The target is an ATP-dependent DNA ligase from Streptomyces, or possibly one domain of it: MRAWRKYKARRTEDAIVAAITGSPAAPRALLLGRYDTAGRLRYVGRSTTLSQASGRAVAGFLNPTADHPWTGWTFSAGWGSRESLHVTLVVPELVVEVGVDVARDGAGRWRHPARWHRMRPELVPADTPRFEPGPTG

The starting binder is a nanobody of 119 residues: QVQLQESGGGLVQAGGSLRLSCAASGFTSNTGLMGWYRQAPGKEREFVAWISSKGAIAYADSVKGRFTISRDNAKNTVYLQMNSLKPEDTAVYYCARYYYQRGKTTLYWGQGTQVTVSS

Co-folded model of the target and the binder:
């Protein structure tokens, strides 16, 4: 068990907060984005549920907006789920660092929820890695 | 057209204080993050502080407890109160602001104001 966990430790990645679940005052999970080479904001994955303290810290930097590249999109509640998430779209300006494993779906999105680490106020959205298409591309 | 204009820089002795101001004009909303970066000679520009339109704040570790950022949304102005200044705080200080339009966030910069701290 311990050796297996050590093998899987601790890749982190930067991504843009583009939507949330919960409320803007008490976000539960972050929906994360990255830009592709054409400049479109692609969905890459979501975070695990934030702690109450992490949610409060993030809430001060969230800015809900109706003018958003993801307007009209639906998001699955999870892998294999037919239910849609209720999300609030936010201005895609906050960069965060999250723990991500190597698993990807066919579109290149993170297969498993990413673990929150911290905000990256020193980074701007343009500094995040570009969206990488999946193996079916 | 959008503009950011810094003021309040100057020469001060170590242990002294300065207050920087950055007035923004031409932005159509007050919702973007605003803040300060600085660049010392021969170094890369570094983050100093950010403030959101809701008043949430982040500081670089090197300035925590000495610098205070604040924001007046009605005046589109951000301030940086710098206390207990040290020679290593000597730099050009740049105001920066996110501006979100049509699904794109752009970071705008002021022209900078010189802060010089003599020992």
């Amino acid at each position: 068990m311990r050796a297996w966990r050590k093998y899987k430790a601790r890749r982190t990645e930067d991504a843009i907060v583009a939507a949330i679940t919960g409320s803007p005052a008490a976000p539960r999970a972050l929906l994360l984005g990255r830009y592709d080479t054409a400049g479109r904001l692609r969905y890459v994955g979501r975070s695990t549920t934030l702690s109450q303290a992490s949610g409060r810290a993030v809430a001060g930097f969230l800015n809900p907006t109706a003018d958003h590249p993801w307007t009209g999109w639906t998001f699955s509640a999870g892998w294999g789920s037919r239910e849609s998430l209720h999300v609030t779209l936010v201005v895609p300006e906050l960069v965060v660092e999250v723990g991500v494993d190597v698993a990807r779906d066919g579109a290149g999105r993170w297969r498993h929820p990413a673990r929150w680490h911290r905000m990256r106020p020193e980074l701007v959205p343009a500094d995040t890695p570009r969206f990488e298409p999946g193996p079916t591309g | 057209q959008v503009q950011l204009q810094e003021s309040g820089g100057g020469l001060v002795q170590a242990g002294g204080s300065l207050r920087l101001s950055c007035a923004a004009s031409g932005f159509t909303s007050n919702t973007g993050l605003m803040g300060w970066y600085r660049q010392a000679p021969g170094k890369e520009r570094e983050f100093v502080a950010w403030i959101s339109s809701k008043g949430a704040i982040a500081y670089a570790d090197s300035v925590k407890g000495r610098f205070t950022i604040s924001r007046d949304n009605a005046k589109n102005t951000v301030y940086l109160q710098m206390n207990s200044l040290k020679p290593e705080d000597t730099a050009v200080y740049y105001c920066a602001r996110y501006y979100y339009q049509r699904g794109k966030t752009t970071l705008y910069w002021g022209q900078g104001t010189q802060v010089t701290v003599s020992s």

Residues are numbered sequentially along each chain, with no antibody numbering scheme. All structures here are computed, and each edit's effect is inferred from how a model rates the predicted interface, so nothing is measured.

The site consists mostly of loops. The binder's CDR2 meets a helix end at target Gly60 and Phe61, while its Leu33, in CDR1, lies against target Phe61 and Glu93. CDR3 reaches target Asp67, Val91 to Glu93, and Leu123 to Pro125. Binder Phe47 and Trp50 rest on target Pro121.

What happens when the binder takes serine 52 to threonine, isoleucine 57 to threonine and arginine 102 to asparagine? The variant ranks far worse than the starting design, which remains the current lead. Originally, binder Ser52 hydrogen-bonds to the backbone of target Gly60, Ile57 grazes target Phe61, and the Arg102 backbone bonds to target Asp67. The model cannot place the variant reliably, so no new contacts are available to explain the drop.

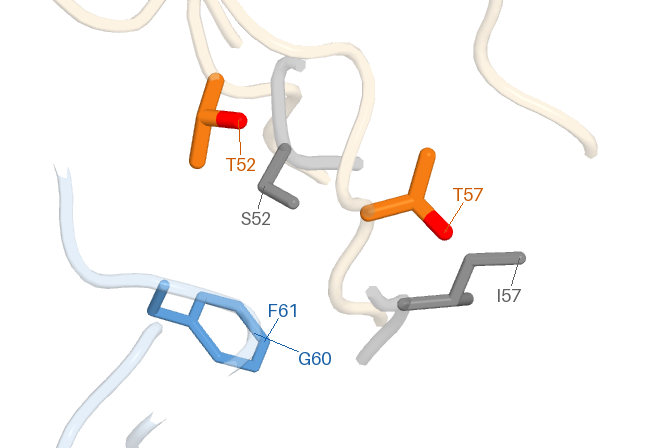
Serine 52 to threonine and isoleucine 57 to threonine, with old side chains gray, new ones orange, and target Gly60 and Phe61 blue. Throughout, dashed lines are the polar contacts of just the one model drawn; the text counts only contacts that most of the models share.

How does tryptophan 50 to proline, in CDR2, fare? It ranks about the same and is not kept. Proline rests on target Pro121 as tryptophan does. Binder Tyr37 gains a bond to the backbone of target Glu122, while bonds to target Asn63 and Asp67 disappear elsewhere. The large ring seems dispensable in this setting.

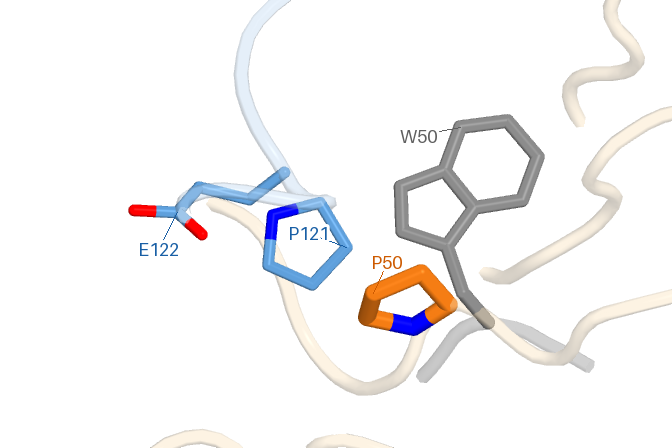
Tryptophan 50 to proline, beside target Pro121 and Glu122.

What does glycine 103 to arginine do in CDR3? It is expected to help, and the variant becomes the current lead. Glycine only brushes the target, whereas arginine lies along target Asp67, His68 and Pro69 and forms a salt bridge with that aspartate. Binder Tyr100 and Arg102 give up some contact with target Asp67, but pairing a long, positive side chain with this acidic residue probably outweighs the loss.

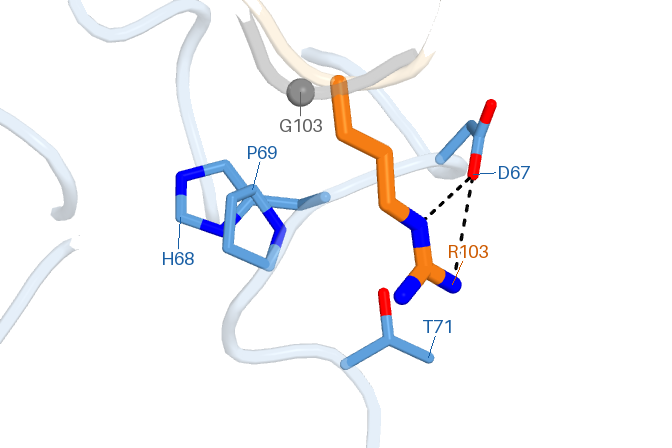
Glycine 103 to arginine, with target Asp67, His68, Pro69 and Thr71.

What comes of combining alanine 56 to leucine, lysine 104 to leucine and threonine 105 to tyrosine? The variant is inferior by the score. Binder residue 56 leaves target Gly60 and reaches target Met119 and Pro121, Tyr105 extends to target Pro125, and Leu104 finds no stable partner. The binder shifts, and its Leu33 loses target Phe61. The added bulk may displace it, though no single edit can be blamed.

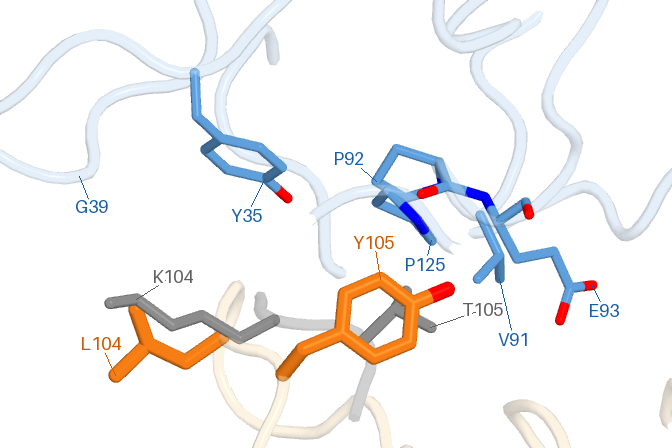
Threonine 105 to tyrosine and lysine 104 to leucine, with target Gly39, Pro92, Glu93 and Pro125.

What about serine 52 to threonine alone? By the model, this variant is far less likely to bind. Threonine touches target Phe61 but lacks serine's hydrogen bond to the backbone of target Gly60, and binder Leu33 and Trp50 both lose target Phe61. Both side chains carry a hydroxyl, so threonine's extra methyl group probably crowds a tight spot.

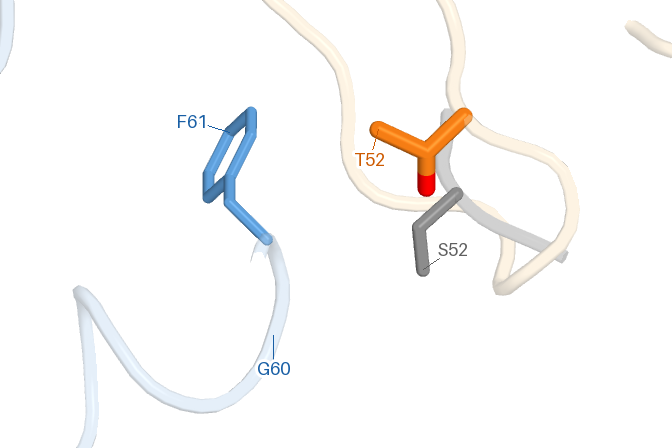
Serine 52 to threonine, next to target Gly60 and Phe61.

How do lysine 54 to glutamine and alanine 58 to phenylalanine perform together? The pair ranks better, and both CDR2 edits join Arg103 in the current lead. Where alanine hardly reaches the target, binder Phe58 sits against target Phe61, Met119 and Pro121, a nonpolar patch suited to an aromatic ring. Binder Gln54 keeps lysine's bond to the backbone of target Leu62 but drops target Ala59 and Gly60. The new packing is a plausible cause, but neither edit is tested alone.

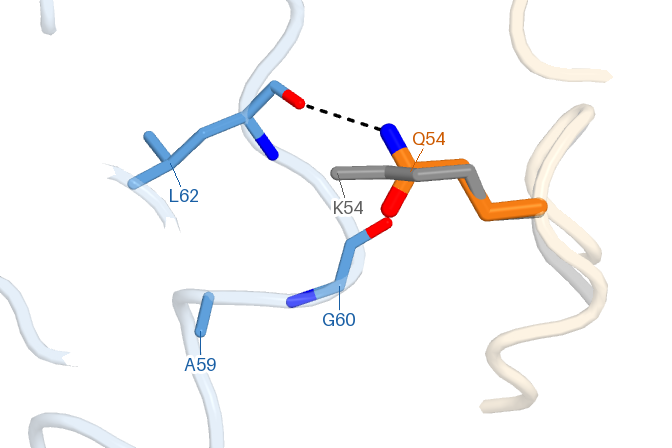
Lysine 54 to glutamine, near target Ala59, Gly60 and Leu62.

What follows from glutamine 54 to lysine with arginine 103 to glycine? These reversions are expected to hurt, so the current lead stands. Either residue at binder position 54 bonds to the backbone of target Leu62. Glycine, however, gives up the salt bridge to target Asp67 and the close fit along that loop. This agrees with the earlier gain from arginine alone.

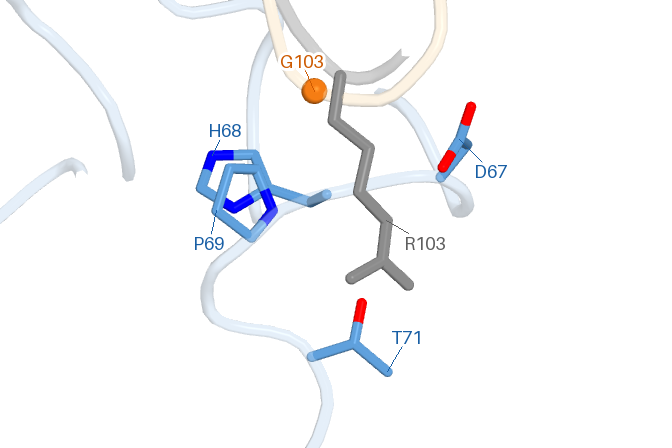
Arginine 103 to glycine, with target Asp67, His68, Pro69 and Thr71.

Where do leucine 33 to proline and phenylalanine 58 to alanine leave the design? It ranks worse. Binder Pro33 retains only target Glu93, and Ala58 only target Pro121, so both positions let go of target Phe61. Poorer coverage of that ring may explain the decline, although the share of each edit is unknown.

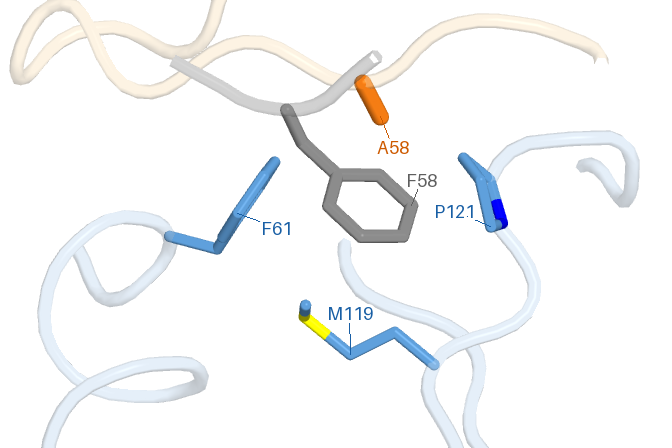
Phenylalanine 58 to alanine, facing target Phe61, Met119 and Pro121.

What is the effect of isoleucine 57 to phenylalanine, tyrosine 100 to asparagine and threonine 105 to phenylalanine? By the score, the variant is far inferior. Binder Asn100 bonds to target Asp67 but lacks tyrosine's packing against target Thr65, Val91 and Pro92. Binder Phe105 covers some of that surface, yet has no hydroxyl for the backbone of target Pro92. Binder residue 57 still only skims target Phe61, making the CDR3 edits the likelier causes.

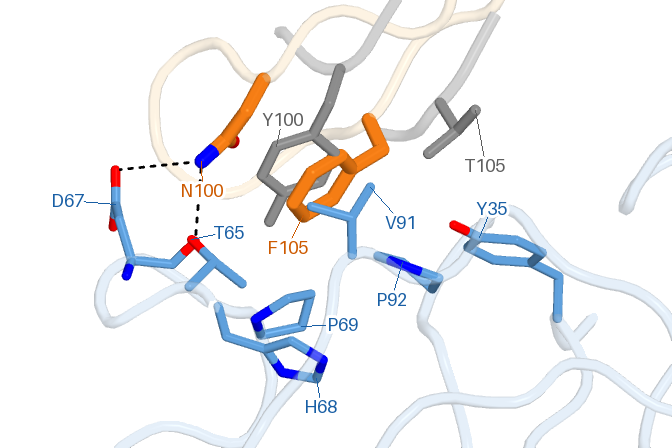
Threonine 105 to phenylalanine and tyrosine 100 to asparagine, among target Thr65, Asp67, Pro69, Val91 and Pro92.

How does the design respond to glycine 32 to threonine? Its rank is essentially unchanged, and glycine stays. Neither residue makes lasting contact with the target from this CDR1 position, which probably explains the indifference.

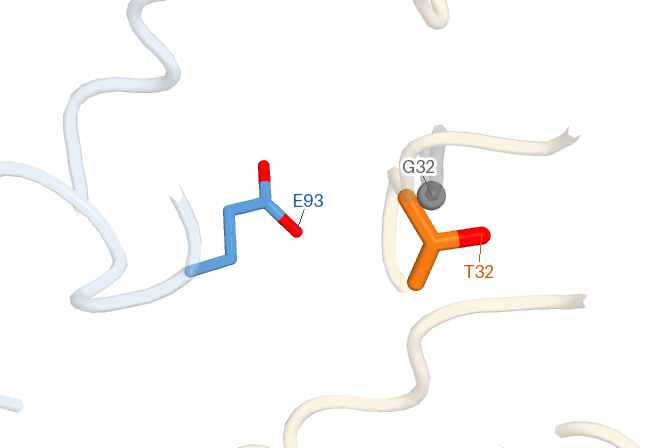
Glycine 32 to threonine, shown with target Glu93.

What do leucine 33 to asparagine, alanine 56 to tyrosine and threonine 105 to asparagine bring? Together they rank far worse. Both asparagines hydrogen-bond to target Glu93, but binder residue 33 loses target Phe61, and residue 105 loses its bond to target Pro92. Binder Tyr56 touches the same residues as alanine. The new polar bonds may not repay the lost packing, since polar groups must shed water to pair up.

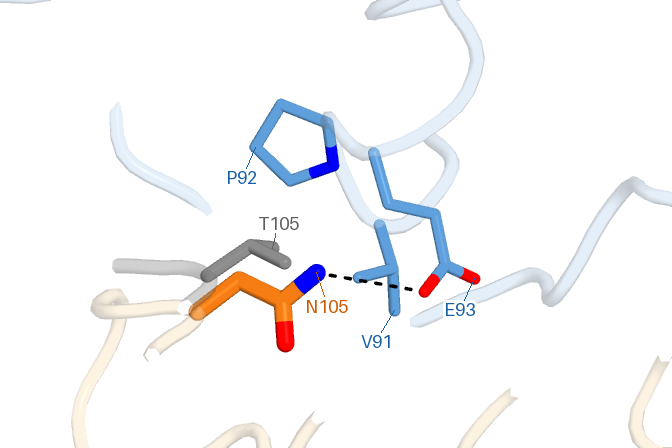
Threonine 105 to asparagine, beside target Val91, Pro92 and Glu93.

How does leucine 33 to tyrosine compare? The model makes this variant less likely to bind. Tyrosine keeps leucine's partners, adds target Leu94 and bonds to the backbone of target Phe61. Meanwhile, binder Phe58 loses target Phe61, and binder Tyr98 and Thr105 lose target Glu93. In this setting, the larger ring seems to gain contacts at its neighbours' expense.

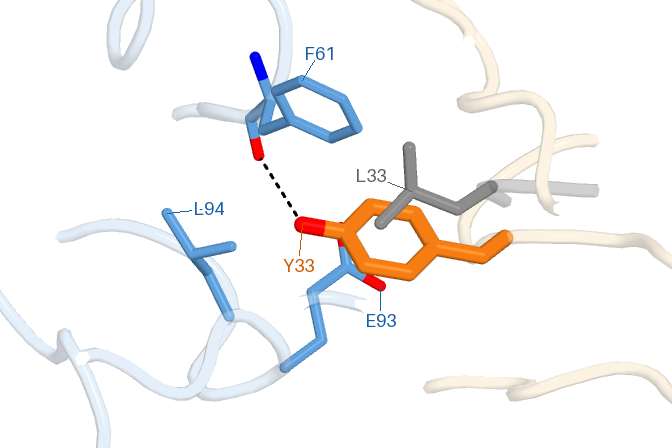
Leucine 33 to tyrosine, with target Phe61, Glu93 and Leu94.

What results from glutamine 54 to asparagine? The variant is about level with the current lead, which keeps glutamine. The shorter amide loses the hydrogen bond to the backbone of target Leu62 and scarcely reaches that residue, suggesting that this bond contributes little.

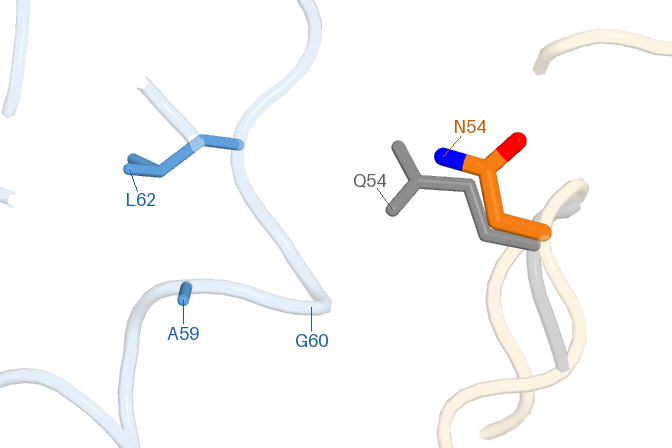
Glutamine 54 to asparagine, near target Ala59, Gly60 and Leu62.

And tyrosine 98 to histidine, in CDR3? It is expected to make little difference and is not carried forward. Tyrosine lies against target Glu93 and Val124, while histidine leaves the valine and adds a hydrogen bond to the glutamate. The gain and loss may roughly cancel.

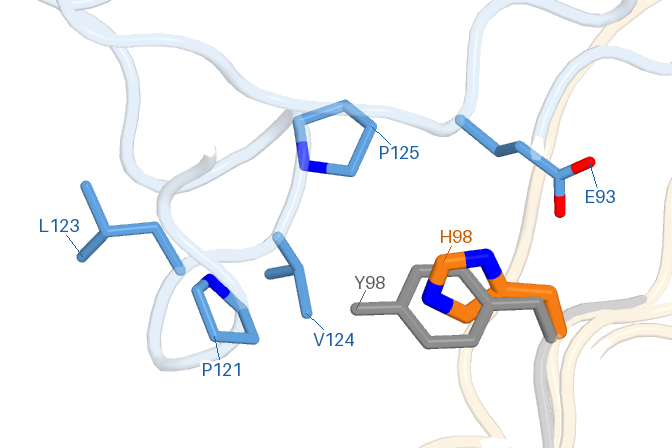
Tyrosine 98 to histidine, with target Glu93, Leu123, Val124 and Pro125.

What happens with serine 52 to threonine plus phenylalanine 58 to alanine? This variant ranks far worse. Binder Thr52 again lacks the bond to target Gly60, Ala58 cannot reach target Met119 or Pro121, and Gln54 loses its bond to target Leu62. Threonine alone causes a large drop in an earlier variant, so it could account for much of this one.

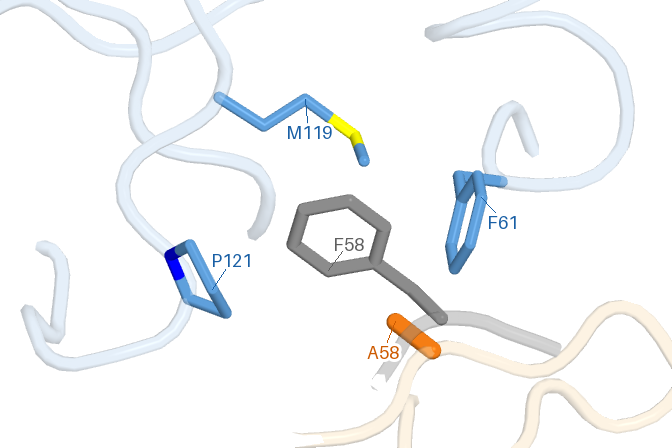
Phenylalanine 58 to alanine, beside target Phe61, Met119 and Pro121.

How do serine 52 to glutamate and leucine 107 to isoleucine fare? They are expected to hurt greatly. Binder Glu52 bonds to target Asn63, abandoning serine's hold on target Gly60 and Phe61, while Ile107 touches target Val124 as leucine does. The likelier cause is glutamate, which may be too long for the space serine occupies.

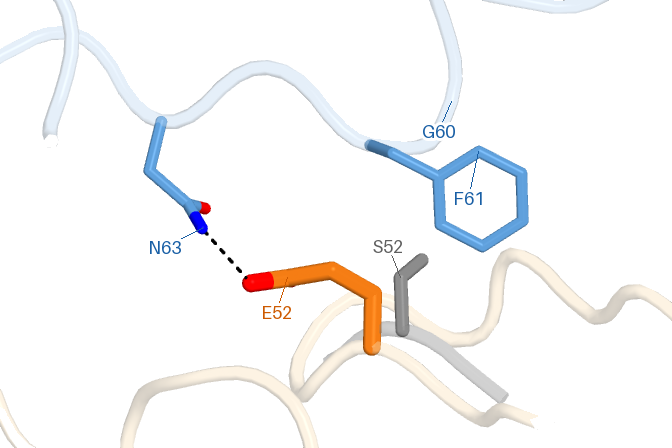
Serine 52 to glutamate, with target Gly60, Phe61 and Asn63.

What comes of leucine 33 to tyrosine, alanine 56 to serine and threonine 105 to valine? The variant is superior by the score and becomes the current lead. Binder Tyr33 and Ser56 keep their predecessors' packing and add hydrogen bonds to the backbones of target Phe61 and Gly60, respectively. Binder Val105, shaped like threonine but nonpolar, trades a bond to target Pro92 for packing against it and still touches target Glu93. Since the tyrosine edit alone ranks worse, one or both companions may accommodate it or outweigh its cost.

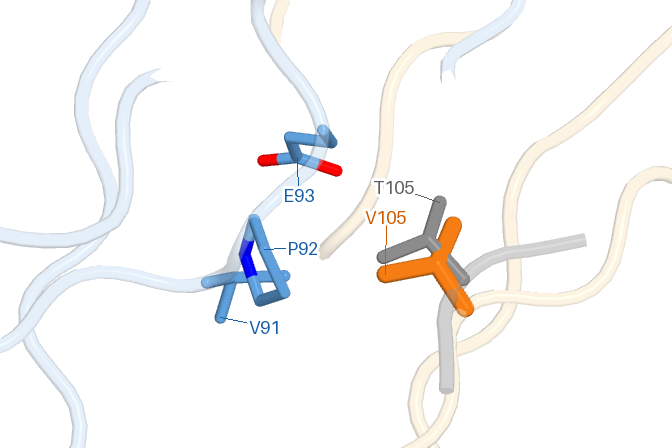
Threonine 105 to valine, next to target Val91, Pro92 and Glu93.

This last variant is the best overall, ranking far better than the start, with a confidently predicted interface: QVQLQESGGGLVQAGGSLRLSCAASGFTSNTGYMGWYRQAPGKEREFVAWISSQGSIFYADSVKGRFTISRDNAKNTVYLQMNSLKPEDTAVYYCARYYYQRRKVTLYWGQGTQVTVSS

It carries leucine 33 to tyrosine, lysine 54 to glutamine, alanine 56 to serine, alanine 58 to phenylalanine, glycine 103 to arginine and threonine 105 to valine.

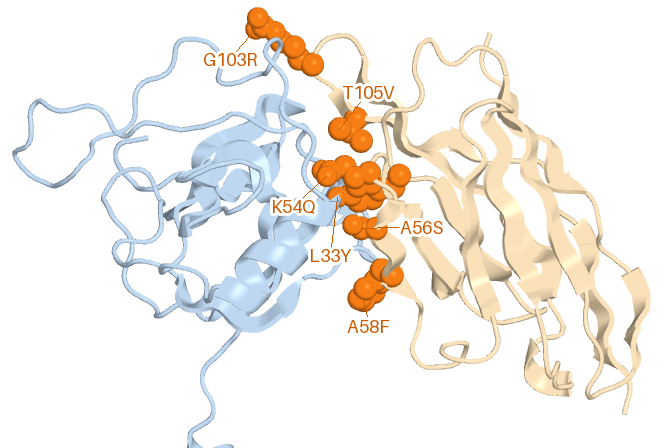
The final complex, with the target pale blue, the binder pale orange and side chains that differ from the start as orange spheres.

The predictions favor a binder that hydrogen-bonds to the target backbone around Gly60 while covering the ring of target Phe61. The clearest preference is for small, unbranched serine at binder position 52, since every variant replacing it ranks far worse. Nearby, the best designs have alanine or serine at 56, phenylalanine at 58, and leucine at 33, or tyrosine there when accompanied by Ser56 and Val105.

In the binder's CDR3, the predictions favor arginine at 103 opposite target Asp67, with tyrosine at 100 and compact threonine or valine at 105 against target Pro92. Binder positions 32, 50, 54 and 98 tolerate the single edits tried. Variants with bulky residues at 56 and 105, or with asparagine replacing the packing side chains at 33 or 100, are disfavored, though that evidence comes from combined edits.